# Editing a nanobody against a Vibrio monooxygenase

The starting design is a nanobody that sets all three of its binding loops, the CDRs, against an antibiotic biosynthesis monooxygenase from Vibrio. All structures and outcomes here are model predictions, untested by experiment.

Target sequence: MSNVYLLAEIEAKPGLSESLYTLLTTLVTESRKEEGCITYELLQDIEKEELFIMREEWKSEQALTEHQQTPHFQYFVTTAQELNLLDKLDVKSFKIVA

Starting nanobody: QVQLVESGGGLVQAGGSLRLSCTASGRTFSLLLVAWFRQAPGKERDRVSAIQLLFGNTWYHDSVKGRFTISRDNAKNTVYLQMNSLKPEDTAVYYCAARRSFSFSDDQSNYYWGQGTQVTVSS

In silico complex, binder last:
């Protein structure tokens, strides 16, 4: 079992960046409480306010699976869908090489 | 790596039904979209349907709307394509494909592909 390092690119629809920001900061606060979470950090593009990156590191693939089953993750999914917040969601995983 | 395995293909009479399954294994945690494509002999590979794994939103090609239903069972890492009212024109190899973006855009890049399963609809 190895650590999982992710970058999630999350982009709000035009005019919805503040709503997405609020939802994502709640997700950050709750995700950092999870035992399997090593890093959970929200970045916003300095030129495109709609564009966010979630920088994540998890202790294992199982920890990430458990994260996706939590009430706070499910709340993010449900709310983003109900309010139609997202233009983009892309996820890539990495290994640390240097 | 991600592996996709299709099942449920076969021979069926026109008007009949089949249910295809696509099961993902390996590092599936970043997969956000699964799509079914089909390719008949001498034709290009066309997208038939897609589903967002997290949000459950679906997309259908006009040629299958009302006849095909895509669904997911995230606990089993499995996506289904229920194909009803099958026509000889639906005869093709059906491919499961997955990617790390939730977008329904036609961009062909960054899919992981299954091996395909033959569906044959006879008169």

Residues are numbered sequentially along each chain, without an antibody numbering scheme. The nanobody's CDR1 reaches across target strands to the helical residues E61, L64 and Q68. CDR2 rests against the target's F73, V77 and Q81, while CDR3 runs along target residues 86 to 91, forming backbone hydrogen bonds.

Each round edits the working design, the best so far, and is compared with it.

## Round 1: N57T and R100T

Q: The binder's N57 hydrogen-bonds to target Q81, and its R100 packs against target V91 and pairs with it backbone to backbone. What happens when both become threonine?

A: Predicted affinity rises, and both edits enter the working design. T57 only grazes Q81, but T100 keeps the backbone pairing and adds hydrogen bonds to target D90 and the V91 backbone. A short hydroxyl-bearing side chain may suit this strand, though the edits share the credit.

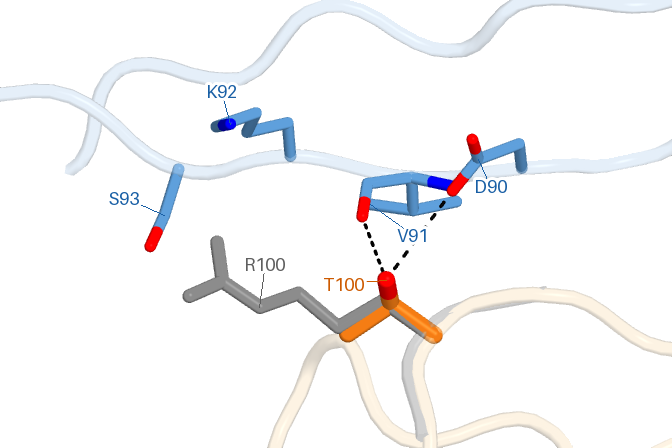
R100T beside target D90, V91, K92 and S93, with the old side chain gray, the new one orange and target residues blue. Here and below, any dashes link polar atoms that lie close in one sampled model; the text goes by what most predictions agree on, which may be fewer bonds.

## Round 2: F55L and T100S

Q: Binder F55 lies against target V77, Q81 and L89, while T100 bonds to target D90 and V91. How do leucine and serine compare?

A: The variant is far less likely to bind, by the model, which cannot place it confidently. Losing the aromatic ring may leave a hydrophobic patch poorly covered, but serine could also contribute.

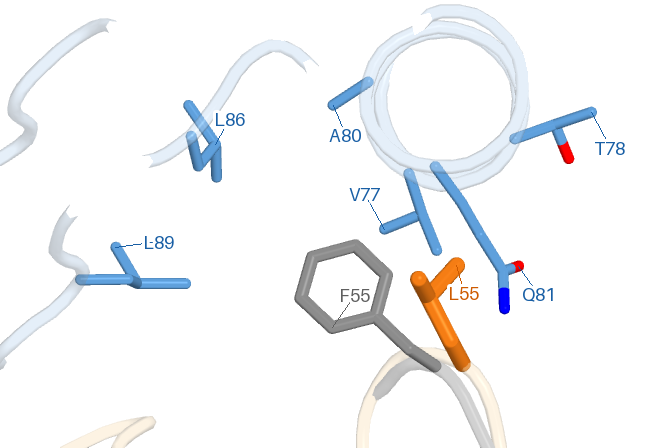
F55L, overlaid on the working design's pose, near target V77, A80, Q81, L86 and L89.

## Round 3: R27I and L32W

Q: Binder R27, initially salt-bridged to target E61, now only brushes it. L32 sits against target L89, D90 and V91. What do isoleucine and tryptophan do here?

A: The pair underperforms badly in silico, with no reliable pose. Tryptophan may be too bulky against the strand, although the loss of arginine's charge cannot be judged separately.

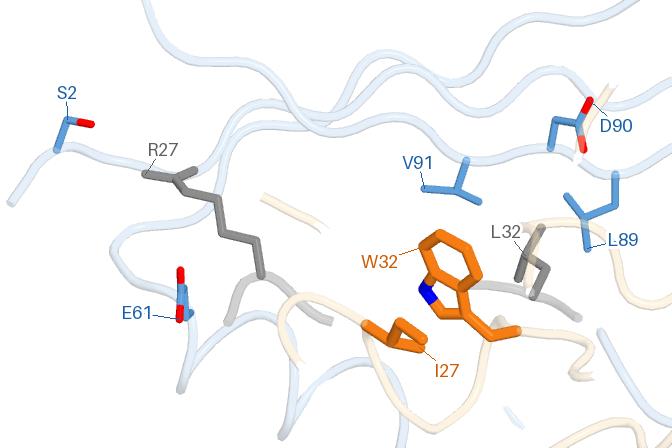
L32W and R27I with target S2, E61, L89, D90 and V91.

## Round 4: T100R

Q: The binder's T100 hydrogen-bonds to target D90 and V91. What if arginine alone is restored?

A: Predicted affinity falls. R100 retains just the backbone pairing with V91, and binder L32 loses its own V91 contact. This single edit supports threonine's role in round 1: its short reach seems more useful than a positive charge, even beside acidic D90.

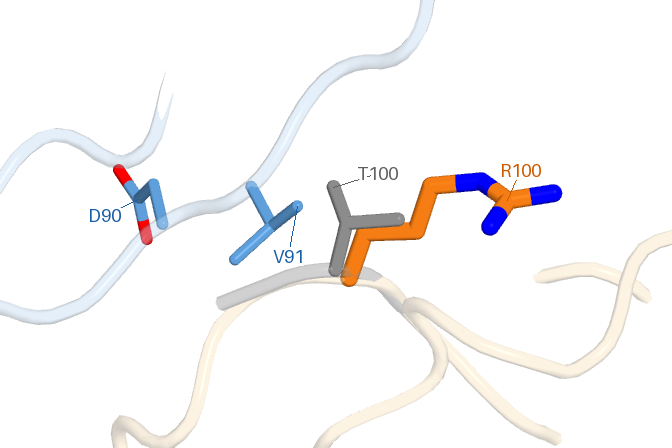
T100R next to target D90 and V91.

## Round 5: F29N and T100V

Q: Binder F29 nestles among target V4, L6, E61, L64 and S93, and T100 bonds to target D90 and V91. What follows from making the first polar and the second nonpolar?

A: Predicted affinity falls steeply, and no dependable pose emerges. Asparagine gives up the ring, and valine lacks threonine's hydroxyl. Either loss could matter.

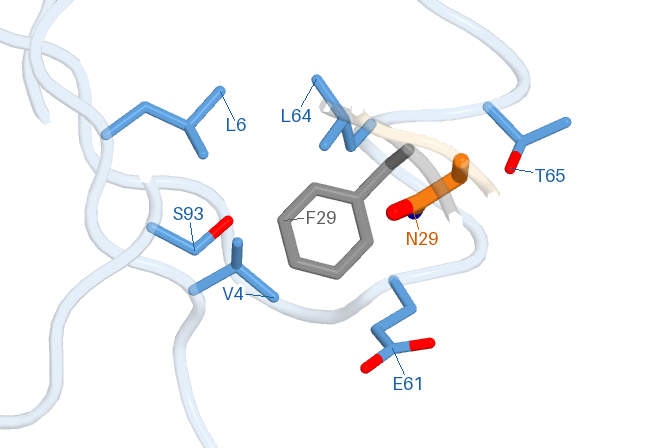
F29N among target V4, L6, E61, L64, T65 and S93.

## Round 6: F29T and F102M

Q: Binder F29 occupies the pocket by target V4, L6 and L64, while F102 lies along target L86, D87, K88 and L89. How does the design fare without either ring?

A: It performs about the same in silico, so the working design stands. T29 keeps its contact with L64 and hydrogen-bonds to target E61, perhaps offsetting lost packing. M102 still reaches L86, K88 and L89. Neither position strictly requires an aromatic residue.

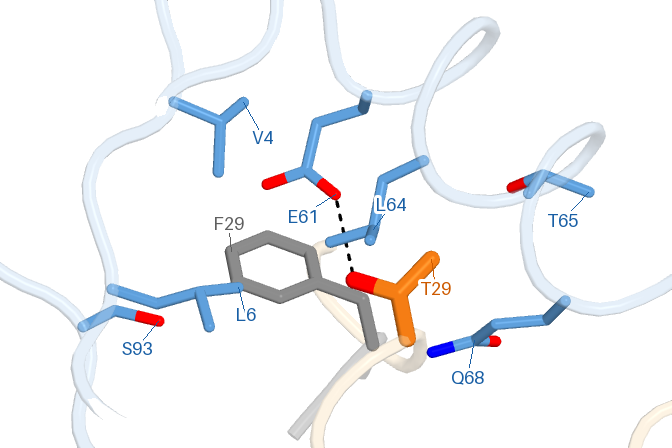
F29T with target V4, L6, E61, L64, T65, Q68 and S93.

## Round 7: T57M

Q: The binder's T57 makes only glancing contact with target Q81. What does a longer methionine do?

A: By the model, the nanobody becomes much less likely to bind, and its placement is uncertain. So faint a contact does not explain this; an effect on the shape of CDR2 is one possibility.

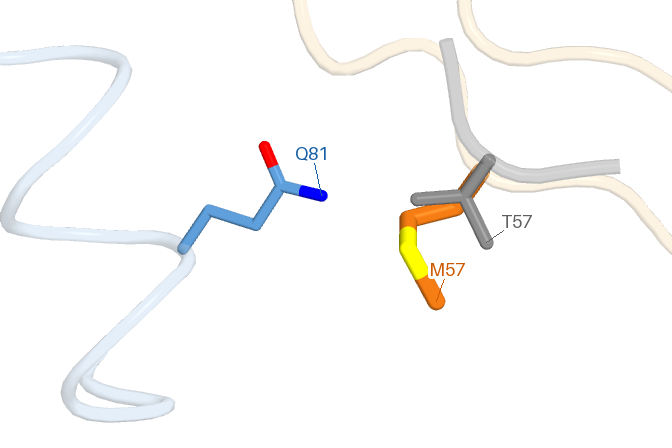
T57M near target Q81.

## Round 8: T100R and F102W

Q: Binder T100 bonds to target D90 and V91, and F102 covers target L86 through L89. What happens when both grow?

A: The variant underperforms by a wide margin in silico and has no trustworthy pose. Arginine alone was a milder setback, so tryptophan probably adds to the damage, perhaps by crowding the strand.

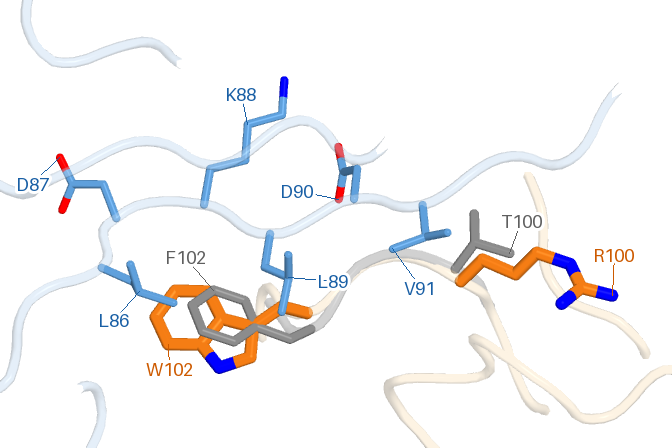
F102W and T100R along target residues L86 to V91.

## Round 9: L32M and T100N

Q: Binder L32 touches target L89, D90 and V91, and T100 bonds to the last two. How do methionine and asparagine compare?

A: Predicted affinity is essentially unchanged, and neither edit is kept. Both residues lose D90, but M32 stays against L89 and V91, and N100 packs against V91 and bonds to its backbone. Side chains of moderate size appear to be accommodated.

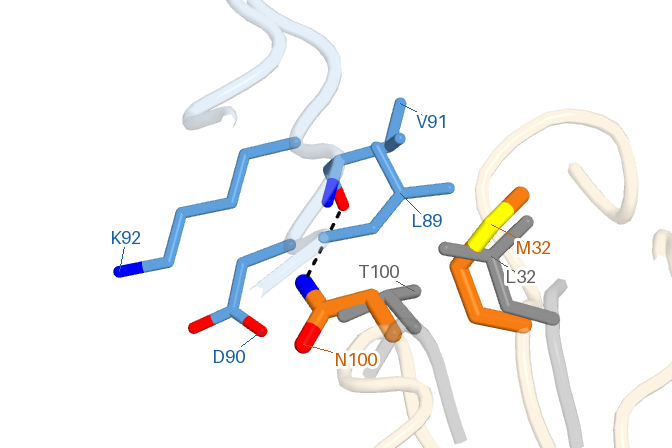
T100N and L32M beside target L89, D90, V91 and K92.

## Round 10: S30F and F102V

Q: Binder S30 touches target V91, and F102 spans target L86 through L89. What if position 30 gains a ring while position 102 loses one?

A: This combination is less likely to bind, by the model. F30 extends to target S93, but V102 touches only L89. The added contact apparently does not make up for valine's shorter reach.

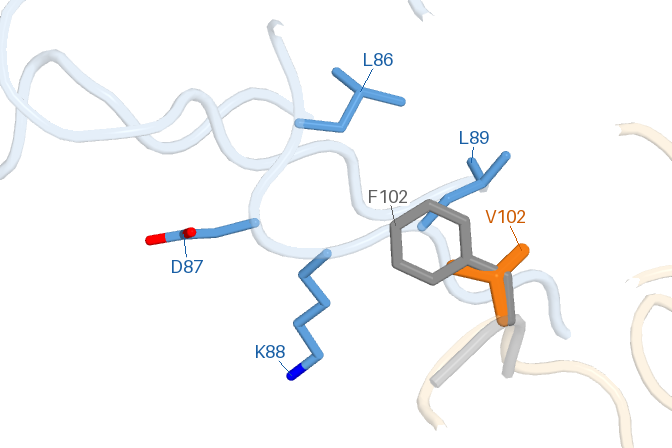
F102V with target L86, D87, K88 and L89.

## Round 11: L32A

Q: The binder's L32 rests on target L89, D90 and V91. What happens when it is trimmed to alanine?

A: Predicted affinity drops sharply, and the model finds no convincing pose. A methyl group is probably too short to fill the space against the strand.

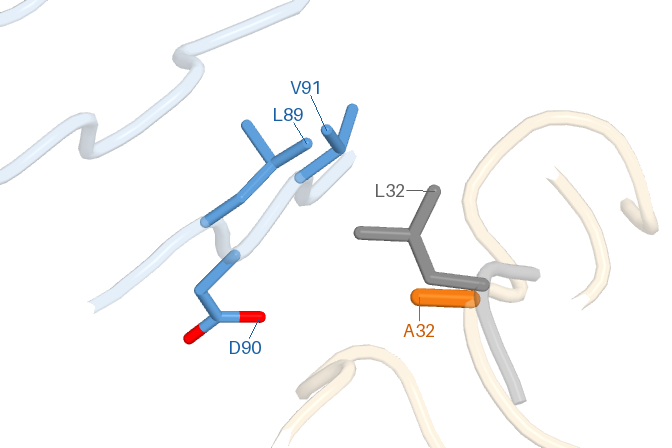
L32A facing target L89, D90 and V91.

## Round 12: F29W and L32F

Q: Binder F29 sits by target V4, L6 and L64, and L32 meets target L89 through V91. What is the effect of enlarging both?

A: In silico, the result underperforms heavily. W29 preserves the old contacts, whereas F32 touches only L89 and binder S30 loses V91. This suggests that a rigid ring fits poorly at 32, though tryptophan may share the blame.

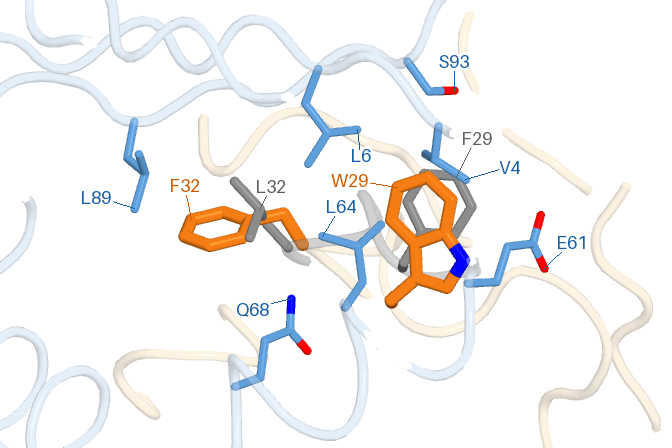
F29W and L32F with target V4, L6, E61, L64, Q68, L89 and S93.

## Round 13: L32Q

Q: Binder L32 packs against target L89, D90 and V91. How does polar glutamine fare there?

A: It outperforms leucine in silico and joins the working design. Q32 retains L89 and V91. Elsewhere, binder L54 gains target V77, and F55 trades L89 for target A80 and L86. Hydrogen bonds from binder F29 to target Q68 and from T100 to the V91 backbone disappear, although the backbone pairing at 100 remains. A flexible, medium-length side chain may fill the gap while letting CDR2 settle against its helix.

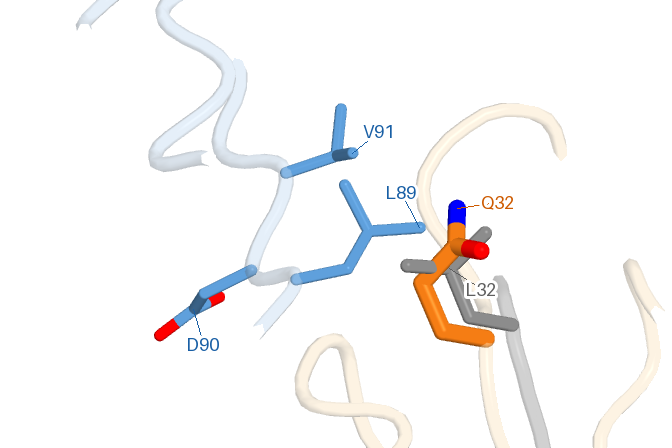
L32Q against target L89, D90 and V91.

## Round 14: S30F and L54H

Q: Binder S30 contacts target V91, and L54 lies against target F73 and V77. What do phenylalanine and histidine bring?

A: Predicted affinity falls a long way. F30 again reaches target S93, while H54 exchanges V77 for target Q68. Binder F55 swaps A80 back for L89, and some hydrogen bonds return. Histidine may be too polar for this hydrophobic patch, but F30 is also a suspect.

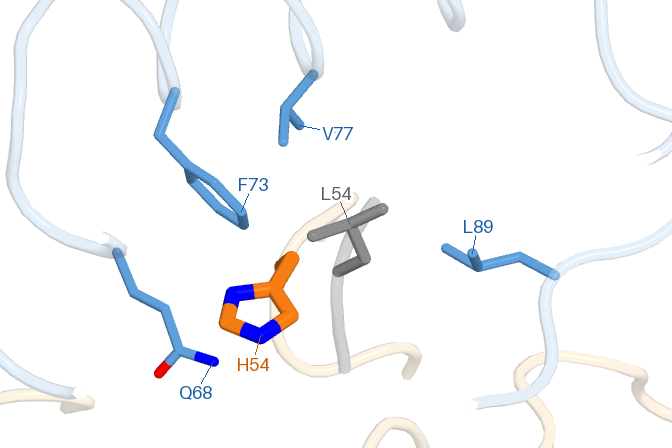
L54H near target Q68, F73, V77 and L89.

## Round 15: F29Y and S30V

Q: Binder F29 contacts target V4, L6, E61, L64 and S93, and its neighbour S30 touches target V91. What do tyrosine and valine change?

A: The model rates this variant more likely to bind, and both edits carry forward. Y29 holds the same contacts, and V30 spreads over target V91, K92 and S93, although binder T100 stops packing against V91. Valine's broader coverage is a plausible reason, but neither edit is tested alone.

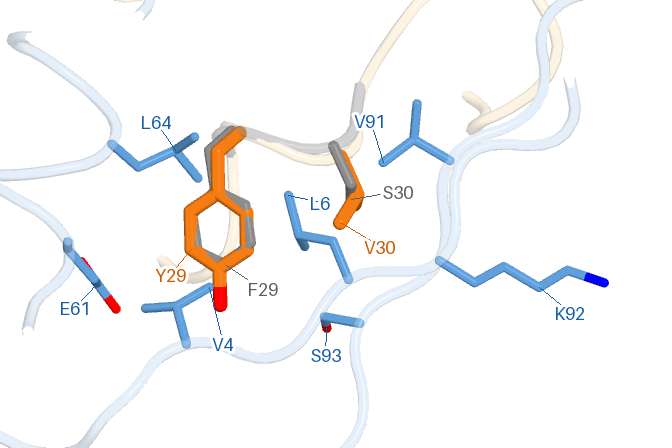
F29Y and S30V with target V4, L6, E61, L64, V91, K92 and S93.

## Round 16: F102G

Q: Binder F102 lies along target L86 through L89 and pairs with the L89 backbone. What happens without its side chain?

A: A large fall in predicted affinity follows. G102 just skims target L89 and D90, and the backbone pairing is gone. Binder Q32 loses L89 and F55 loses target A80, despite some new hydrogen bonds elsewhere. Glycine probably both removes packing and loosens the loop.

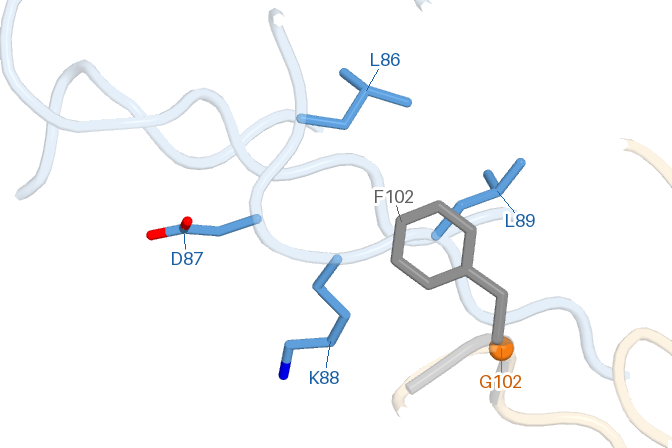
F102G beside target L86, D87, K88 and L89.

## Round 17: T57I and T100S

Q: Binder T57 grazes target Q81, and T100 bonds to target D90 and V91. How do isoleucine and serine perform?

A: Together they underperform in silico. I57 still hardly meets Q81, and S100 keeps the hydrogen bonds while packing against V91. These contacts leave the decline unexplained.

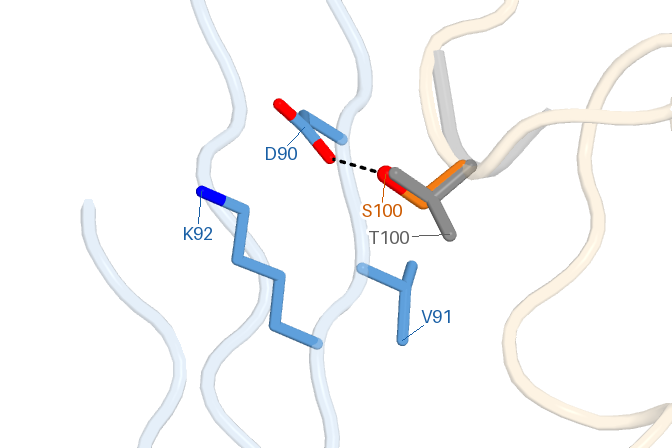
T100S with target D90, V91 and K92.

## Round 18: F102V

Q: Binder F102 covers target L86 through L89. What does valine do as the only edit?

A: Predicted affinity falls, though less than with glycine. V102 keeps the backbone pairing and touches L89, but no longer reaches L86, D87 or K88. Binder Q32 also loses L89, and F55 shifts from target A80 to L89. Reach seems to matter here, consistent with methionine being tolerated.

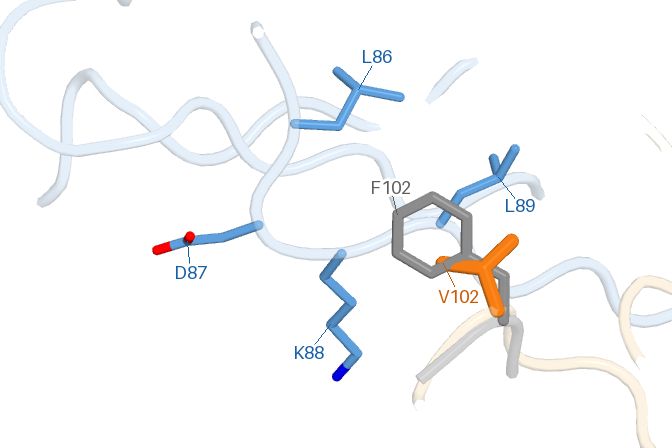
F102V alongside target L86, D87, K88 and L89.

## The final design

The best design overall comes from round 15 and carries F29Y, S30V, L32Q, N57T and R100T. It far outperforms the starting nanobody in silico, with a confidently predicted interface.

Final sequence: QVQLVESGGGLVQAGGSLRLSCTASGRTYVLQLVAWFRQAPGKERDRVSAIQLLFGTTWYHDSVKGRFTISRDNAKNTVYLQMNSLKPEDTAVYYCAARTSFSFSDDQSNYYWGQGTQVTVSS

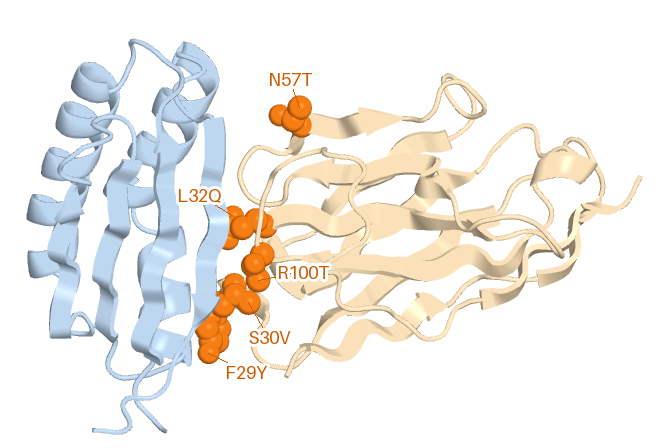
The final complex, with the target pale blue, the binder pale orange and the side chains that differ from the start as orange spheres.

## What this target wants from a binder

The predictions favor a binder that follows target residues L86 to S93 and pairs with the backbone at L89 and V91. Binder position 102 needs a long hydrophobic side chain such as phenylalanine, and position 100 does well with threonine, which bonds to target D90. Position 32 prefers a medium-length, flexible side chain, with glutamine the best tried.

The favored design also places tyrosine at binder position 29 against target V4, L6 and L64, and valine at 30 along the strand. Binder L54 and F55 cover the helix from target F73 to Q81, though their edits are only tested in pairs.

The model's clearest warnings for the binder are against alanine at 32, methionine at 57, arginine at 100, and glycine or valine at 102. Aromatic rings at 30 or 32 and tryptophan at 102 also look unfavorable, but that evidence comes from combined edits.